# Reading an antibody interface with 4a-hydroxytetrahydrobiopterin dehydratase

The starting design is an antibody Fv that sits across loops and strands of 4a-hydroxytetrahydrobiopterin dehydratase from Deinococcus.

Starting design: VH: QVQLVQSGAEVKKPGSSVKVSCKASGYTFTDDYINWVRQAPGQGLEYLGIIYPLFGTPNYNEKFKGRVTITADKSTSTAYMELSSLRSEDTAVYYCARNRLTARPGDFGLPVWGQGTMVTVSS VL: DVVMTQSPLSLPVTLGQPASISCRSSQSLKYGTGPSQLYWFQQRPGQSPRRLIYQASKRDSGVPDRFSGSGSGTDFTLKISRVEAEDVGVYYCMQNLYALYTFGQGTKLEIK

Target: MTYDPRMGYDPDRKLSDGDVQARKPAGWWGDDGRLWREVTFDSYQAGVDFAVRVAALAEEQNHHPDIFIFYRRVRLNYFTHDAGGVTERDIQGAGAVNGLLGE

H: and L: mark the antibody's heavy and light chains, and unprefixed residues belong to the target. Numbering runs sequentially along each chain.

H:Y33 and several CDR-H2 residues surround W29, with CDR-H2 also reaching W36 and E38. CDR-H3 follows the stretch from R37 to D42, while CDR-L3 makes backbone hydrogen bonds to K24 and A26.

All structures and outcomes here reflect a computed view of the interface, not a laboratory measurement. Each round makes substitutions in the parent, the best design so far.

## Round 1

Problem: H:T102, in CDR-H3, only grazes V39 and T40. Does H:T102R send binding up, down, or leave it flat?

Solution: Down, in the prediction, so the parent stays. The variant has no reliable pose to inspect, but arginine may be hard to accommodate beside this strand.

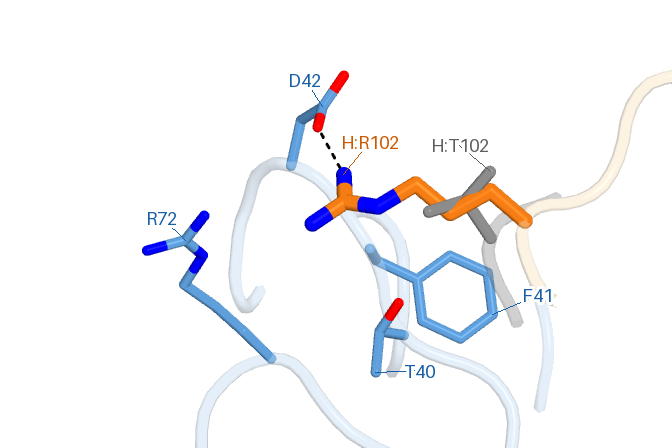
H:T102R near T40, F41, D42 and R72, with the old side chain gray, the new one orange and target residues blue. Dashes in these pictures mark polar contacts in a single prediction; a bond that most other predictions lack is treated as absent in the text.

## Round 2

Problem: H:I50 in CDR-H2 rests on W29, and H:F108 in CDR-H3 on R37 and L101. Is binding weaker or stronger with H:I50W+H:F108G?

Solution: Predicted to be weaker, and the pair is dropped. Its placement is uncertain. Tryptophan could crowd W29 and glycine removes an aromatic surface, so either might be responsible.

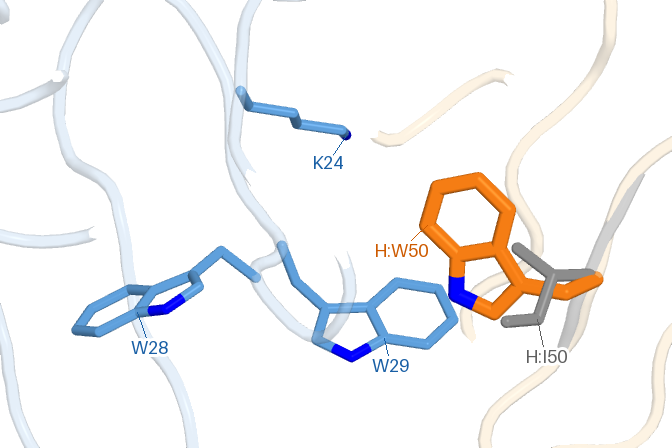
H:I50W laid onto the parent's pose, with K24, W28 and W29.

## Round 3

Problem: H:F55, in CDR-H2, lies against W36 and E38. Can you tell whether H:F55Y damages the interface?

Solution: No damage is predicted; it likely benefits binding and joins the parent. The ring keeps its packing, while the added hydroxyl hydrogen-bonds to E38 and R75. Tyrosine seems to suit a patch where aromatic and charged residues meet.

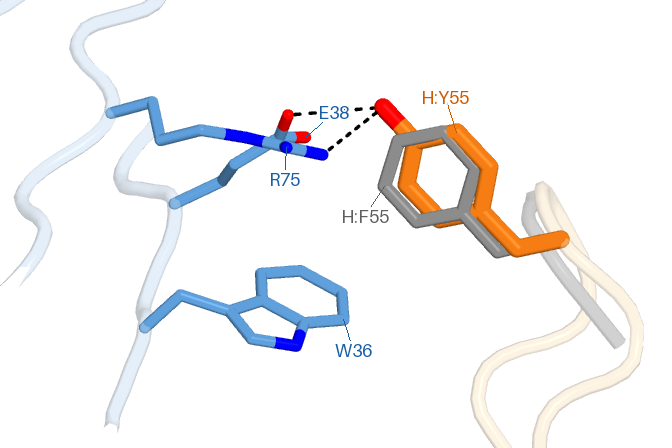
H:F55Y beside W36, E38 and R75.

## Round 4

Problem: H:Y55 now touches W36 and bonds to E38 and R75. H:Y55G would impair recognition of the target. True?

Solution: True, predicted recognition is severely impaired, and tyrosine stays. No dependable pose emerges. Glycine gives up both ring and hydroxyl, and may also loosen the loop.

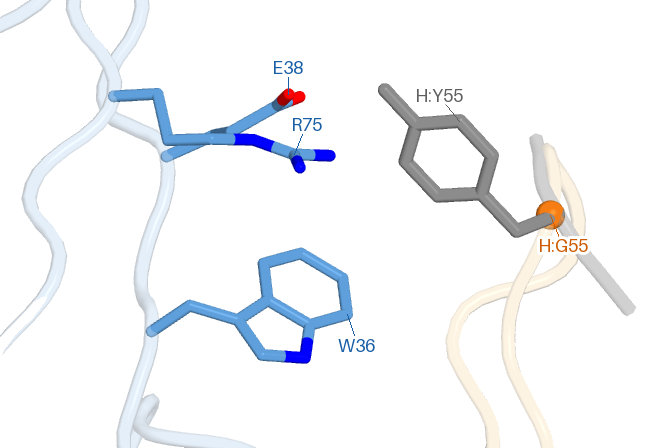
H:Y55G overlaid on the parent's pose, with W36, E38 and R75.

## Round 5

Problem: In CDR-H3, H:L101 meets T40 through packing and a backbone hydrogen bond, while H:D107 has no lasting target contact. Estimate whether H:L101I+H:D107G improves, impairs, or maintains binding.

Solution: It greatly improves predicted binding, and both substitutions carry forward. H:I101 keeps the backbone bond and leans on V39, and H:G107 brushes E103. H:T102 and H:A103 gain hydrogen bonds to T40, although H:N59 loses its packing with W29.

Beta-branched isoleucine may favor an extended backbone along the strand, while glycine may ease a turn or remove repulsion from E103. Their shares of the gain cannot be separated.

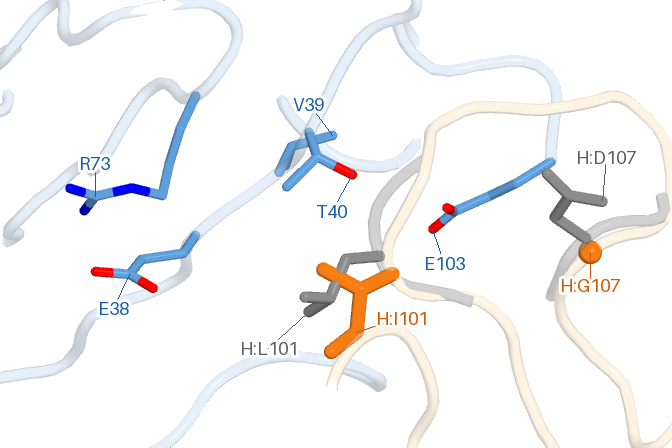
H:L101I+H:D107G with E38, V39, T40, R73 and E103.

## Round 6

Problem: H:Y52 in CDR-H2 contacts W29 and W36 and hydrogen-bonds to E38. H:G106 in CDR-H3 skims G102 and E103. How does H:Y52P+H:G106D change affinity?

Solution: It sharply lowers predicted affinity, so the parent stands. The pose is unresolved. Proline discards the tyrosine's ring and hydroxyl, and aspartate could bring unwelcome negative charge toward E103.

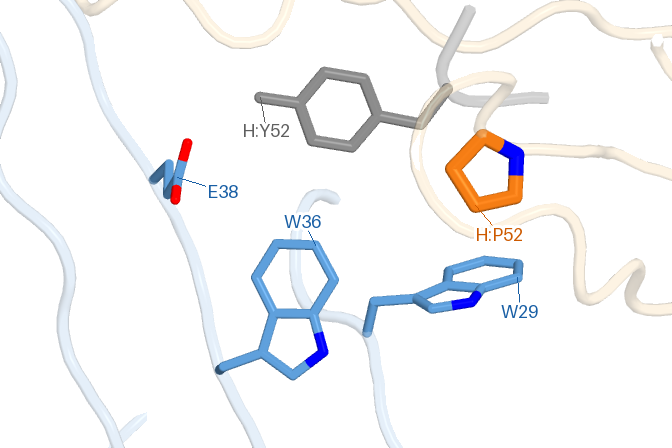
H:Y52P with W29, W36 and E38.

## Round 7

Problem: H:Y55 engages W36, E38 and R75, while H:G107 just reaches E103. Up, down, or flat: where does H:Y55R+H:G107A take binding?

Solution: Far down, as modelled, and neither is kept. With no trustworthy pose, the reasons are tentative: arginine may be repelled by R75, and alanine may restrict a turn that glycine allows.

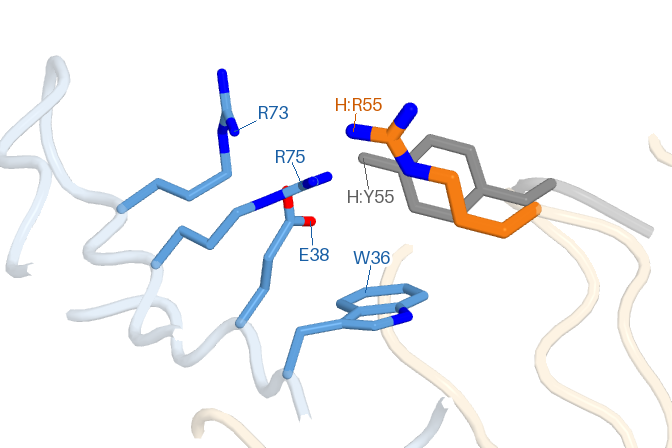
H:Y55R placed on the parent's pose, with W36, E38, R73 and R75.

## Round 8

Problem: H:T102 hydrogen-bonds to T40 through backbone and side chain. H:F108 now lies against A26, G27, R37 and E103, with a backbone bond to E103. Weaker or stronger: the binder with H:T102I+H:F108Y?

Solution: Weaker, by prediction, leaving the parent unchanged. H:I102 contacts T40 and F41 without hydrogen bonding, and H:I101 also loses its bond to T40. H:Y108 bonds to the G27 backbone but gives up R37 and the E103 bond. The loosened strand is a plausible cause, though either substitution could contribute.

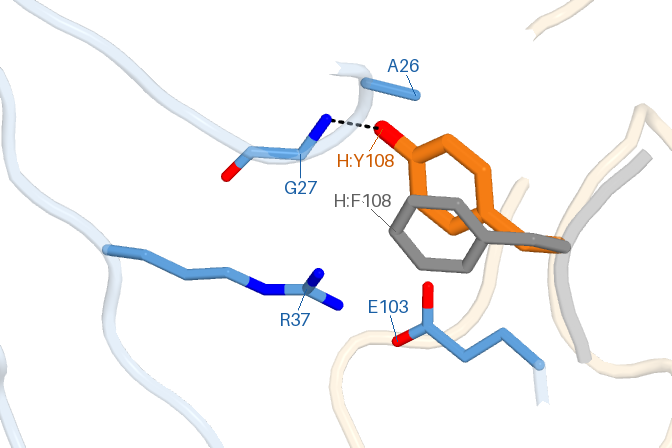
H:F108Y among A26, G27, R37 and E103.

## Round 9

Problem: H:T57 in CDR-H2 sits against W29, and H:T102 bonds to T40. Would you say H:T57P+H:T102R damages the interface?

Solution: Yes, predicted binding suffers badly, and the pair is set aside. H:P57 hardly reaches W29. H:R102 keeps a backbone bond to T40 and forms a salt bridge with D42, but approaches the positive R72. H:N59 gains a bond to K24, while H:Y55 loses its bonds to E38 and R75, and H:F108 its bond to E103. Repulsion and a disturbed CDR-H2 may outweigh the gains.

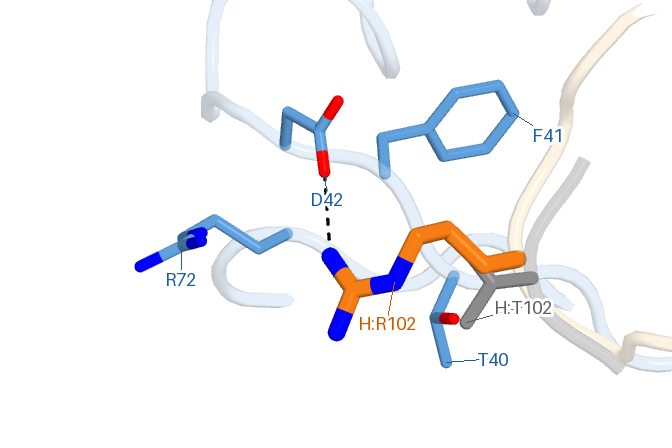
H:T102R alongside T40, F41, D42 and R72.

## Round 10

Problem: H:T57 rests on W29, which its neighbor H:P58 touches only lightly. H:T57I+H:P58T would impair recognition. True?

Solution: Not true; recognition is predicted to improve, and this becomes the parent. H:I57 spans W29 and W36, while H:T58 remains peripheral. H:N59 regains its bond to K24 and its packing with W29. Isoleucine plausibly covers the tryptophans better, and replacing proline may help the backbone settle, but neither effect is isolated.

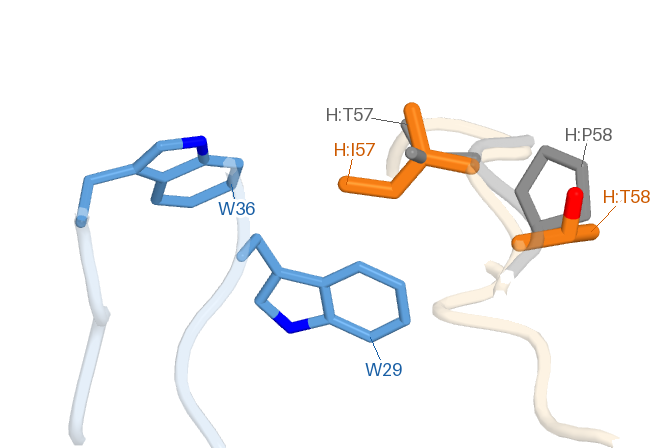
H:T57I+H:P58T beside W29 and W36.

## Round 11

Problem: H:A103, in CDR-H3, pairs its backbone with T40 and touches F41. Would you expect H:A103F to improve, impair, or maintain binding?

Solution: It is expected to impair binding greatly, so alanine stays. Phenylalanine keeps those contacts and adds the target's L101, while L:Y31 loses contact with Q92. These changes hardly explain so large a drop, although the bulky ring may strain the overall fit.

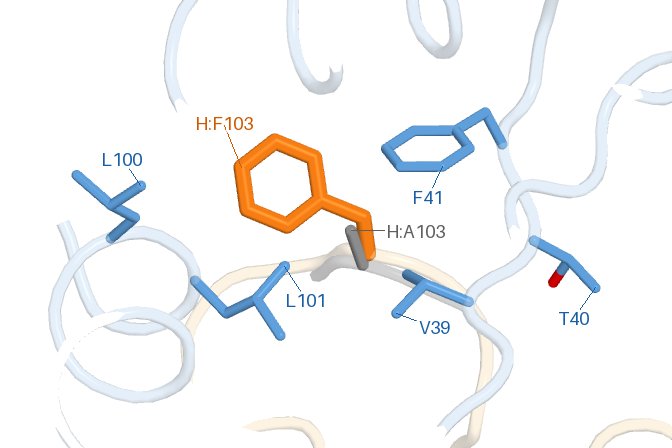
H:A103F with the target's V39, T40, F41, L100 and L101.

## Round 12

Problem: H:F108 contacts A26, G27, R37 and E103, and L:L97 in CDR-L3 shares a backbone hydrogen bond with A26. What does H:F108Y+L:L97Y do to affinity?

Solution: It lowers computed affinity, and the parent is retained. L:Y97 preserves the backbone bond. As in round 8, H:Y108 trades its R37 packing for a bond to the G27 backbone. The repeat suggests a poor exchange, though a second substitution is present each time.

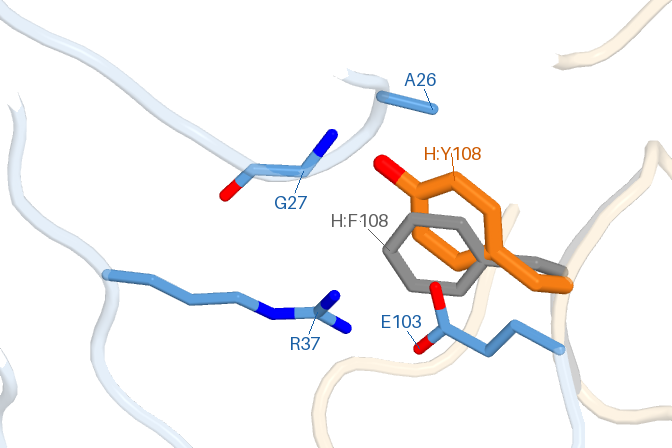
H:F108Y with A26, G27, R37 and E103.

## Round 13

Problem: H:Y52 lies against W29 and W36 and bonds to E38, while L:Y98 in CDR-L3 rests on R23. Is binding up, down, or flat with H:Y52R+L:Y98F?

Solution: Steeply down in the prediction, so both tyrosines stay. L:F98 still meets R23. H:R52 keeps W29 and forms a salt bridge with E38 but leaves W36. The bonds from H:Y55 to R75 and from H:I101 to T40 also disappear. A charge pair may be a poor replacement for aromatic fit, though the light-chain change could matter too.

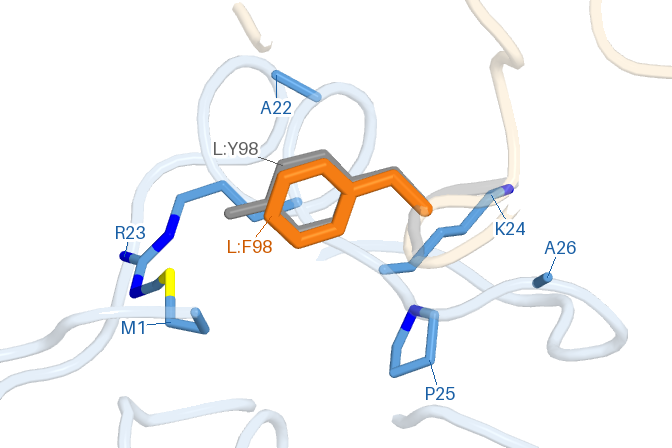
L:Y98F with M1, A22, R23, K24, P25 and A26.

## Round 14

Problem: L:N96, in CDR-L3, makes only glancing contact with A26. Does L:N96D make the binder weaker or stronger?

Solution: Much weaker, as predicted, and it is not adopted. There is no reliable pose, and the faint original contact does not explain the loss. Aspartate may place a charge in a sheltered spot or upset the loop's internal hydrogen bonding.

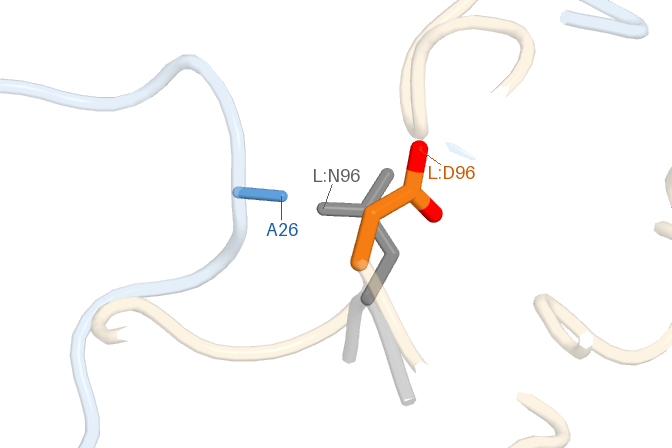
L:N96D superimposed on the parent's pose, near A26.

## Round 15

Problem: H:I51 in CDR-H2 grazes W29, and H:R104 in CDR-H3 forms a salt bridge with D42. Does H:I51F+H:R104Y damage the interface?

Solution: Yes, binding is expected to suffer heavily, and the parent holds. The variant cannot be placed with confidence. Tyrosine lacks the charge to pair with D42, and the larger phenylalanine might distort CDR-H2.

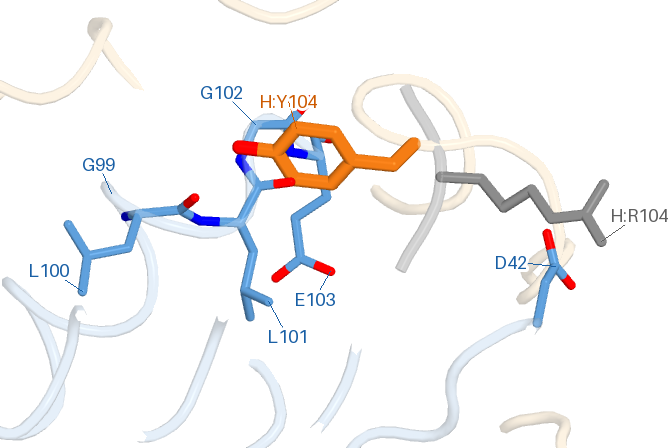
H:R104Y laid onto the parent's pose, with D42 and the target's G99 through E103.

## Round 16

Problem: H:Y55 contacts W36 and E38 and hydrogen-bonds to E38 and R75. H:F108 sits among A26, G27, R37 and E103. H:Y55F+H:F108Y would impair recognition. True?

Solution: True, modelled recognition is greatly impaired, and the parent remains. The pose shifts, leaving H:F55 with only W36 and H:Y108 with a faint touch on R37. H:I101 and H:T102 lose backbone bonds to T40, and L:Q55 parts from E103. Round 3 suggests that removing the hydroxyl of H:Y55 costs something, and adding one to H:F108 may compound the loss.

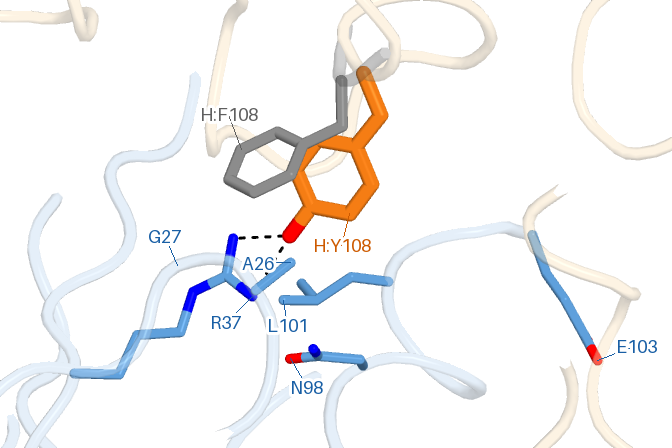
H:F108Y with the target's A26, G27, R37, N98, L101 and E103.

## What the target wants

The best design is the round 10 variant, carrying H:F55Y+H:T57I+H:P58T+H:L101I+H:D107G. It ranks far above the start and has a confidently predicted interface.

Final design: VH: QVQLVQSGAEVKKPGSSVKVSCKASGYTFTDDYINWVRQAPGQGLEYLGIIYPLYGITNYNEKFKGRVTITADKSTSTAYMELSSLRSEDTAVYYCARNRITARPGGFGLPVWGQGTMVTVSS VL: DVVMTQSPLSLPVTLGQPASISCRSSQSLKYGTGPSQLYWFQQRPGQSPRRLIYQASKRDSGVPDRFSGSGSGTDFTLKISRVEAEDVGVYYCMQNLYALYTFGQGTKLEIK

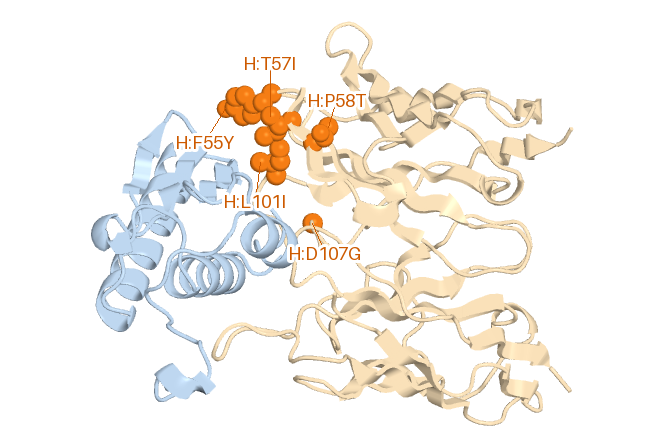
The whole final complex, with the target pale blue, the binder pale orange and side chains that differ from the start as orange spheres.

Around W29 and W36, the predictions favor aromatic and hydrophobic cover from H:Y33, H:Y52, H:Y55 and H:I57, the last accompanied by H:T58. The clearest single gain is the hydroxyl of H:Y55, which reaches E38 and R75.

Along V39 to D42, they favor a CDR-H3 that hydrogen-bonds closely to T40: beta-branched H:I101, polar H:T102 and small H:A103, followed by positive H:R104 facing D42 and flexible H:G107. H:F108 supplies a plain ring against R37, while the backbones of L:L97 and L:A99 hold A26 and K24.

They disfavor glycine in place of H:Y55, arginine for H:T102, a bulky ring for H:A103 and negative charge at L:N96. Replacing H:Y52, H:R104 or H:F108 also looks costly, though that evidence comes only from paired substitutions. Overall, the predictions favor preserving the tryptophan packing and the bonds to T40 over gaining a salt bridge at their expense.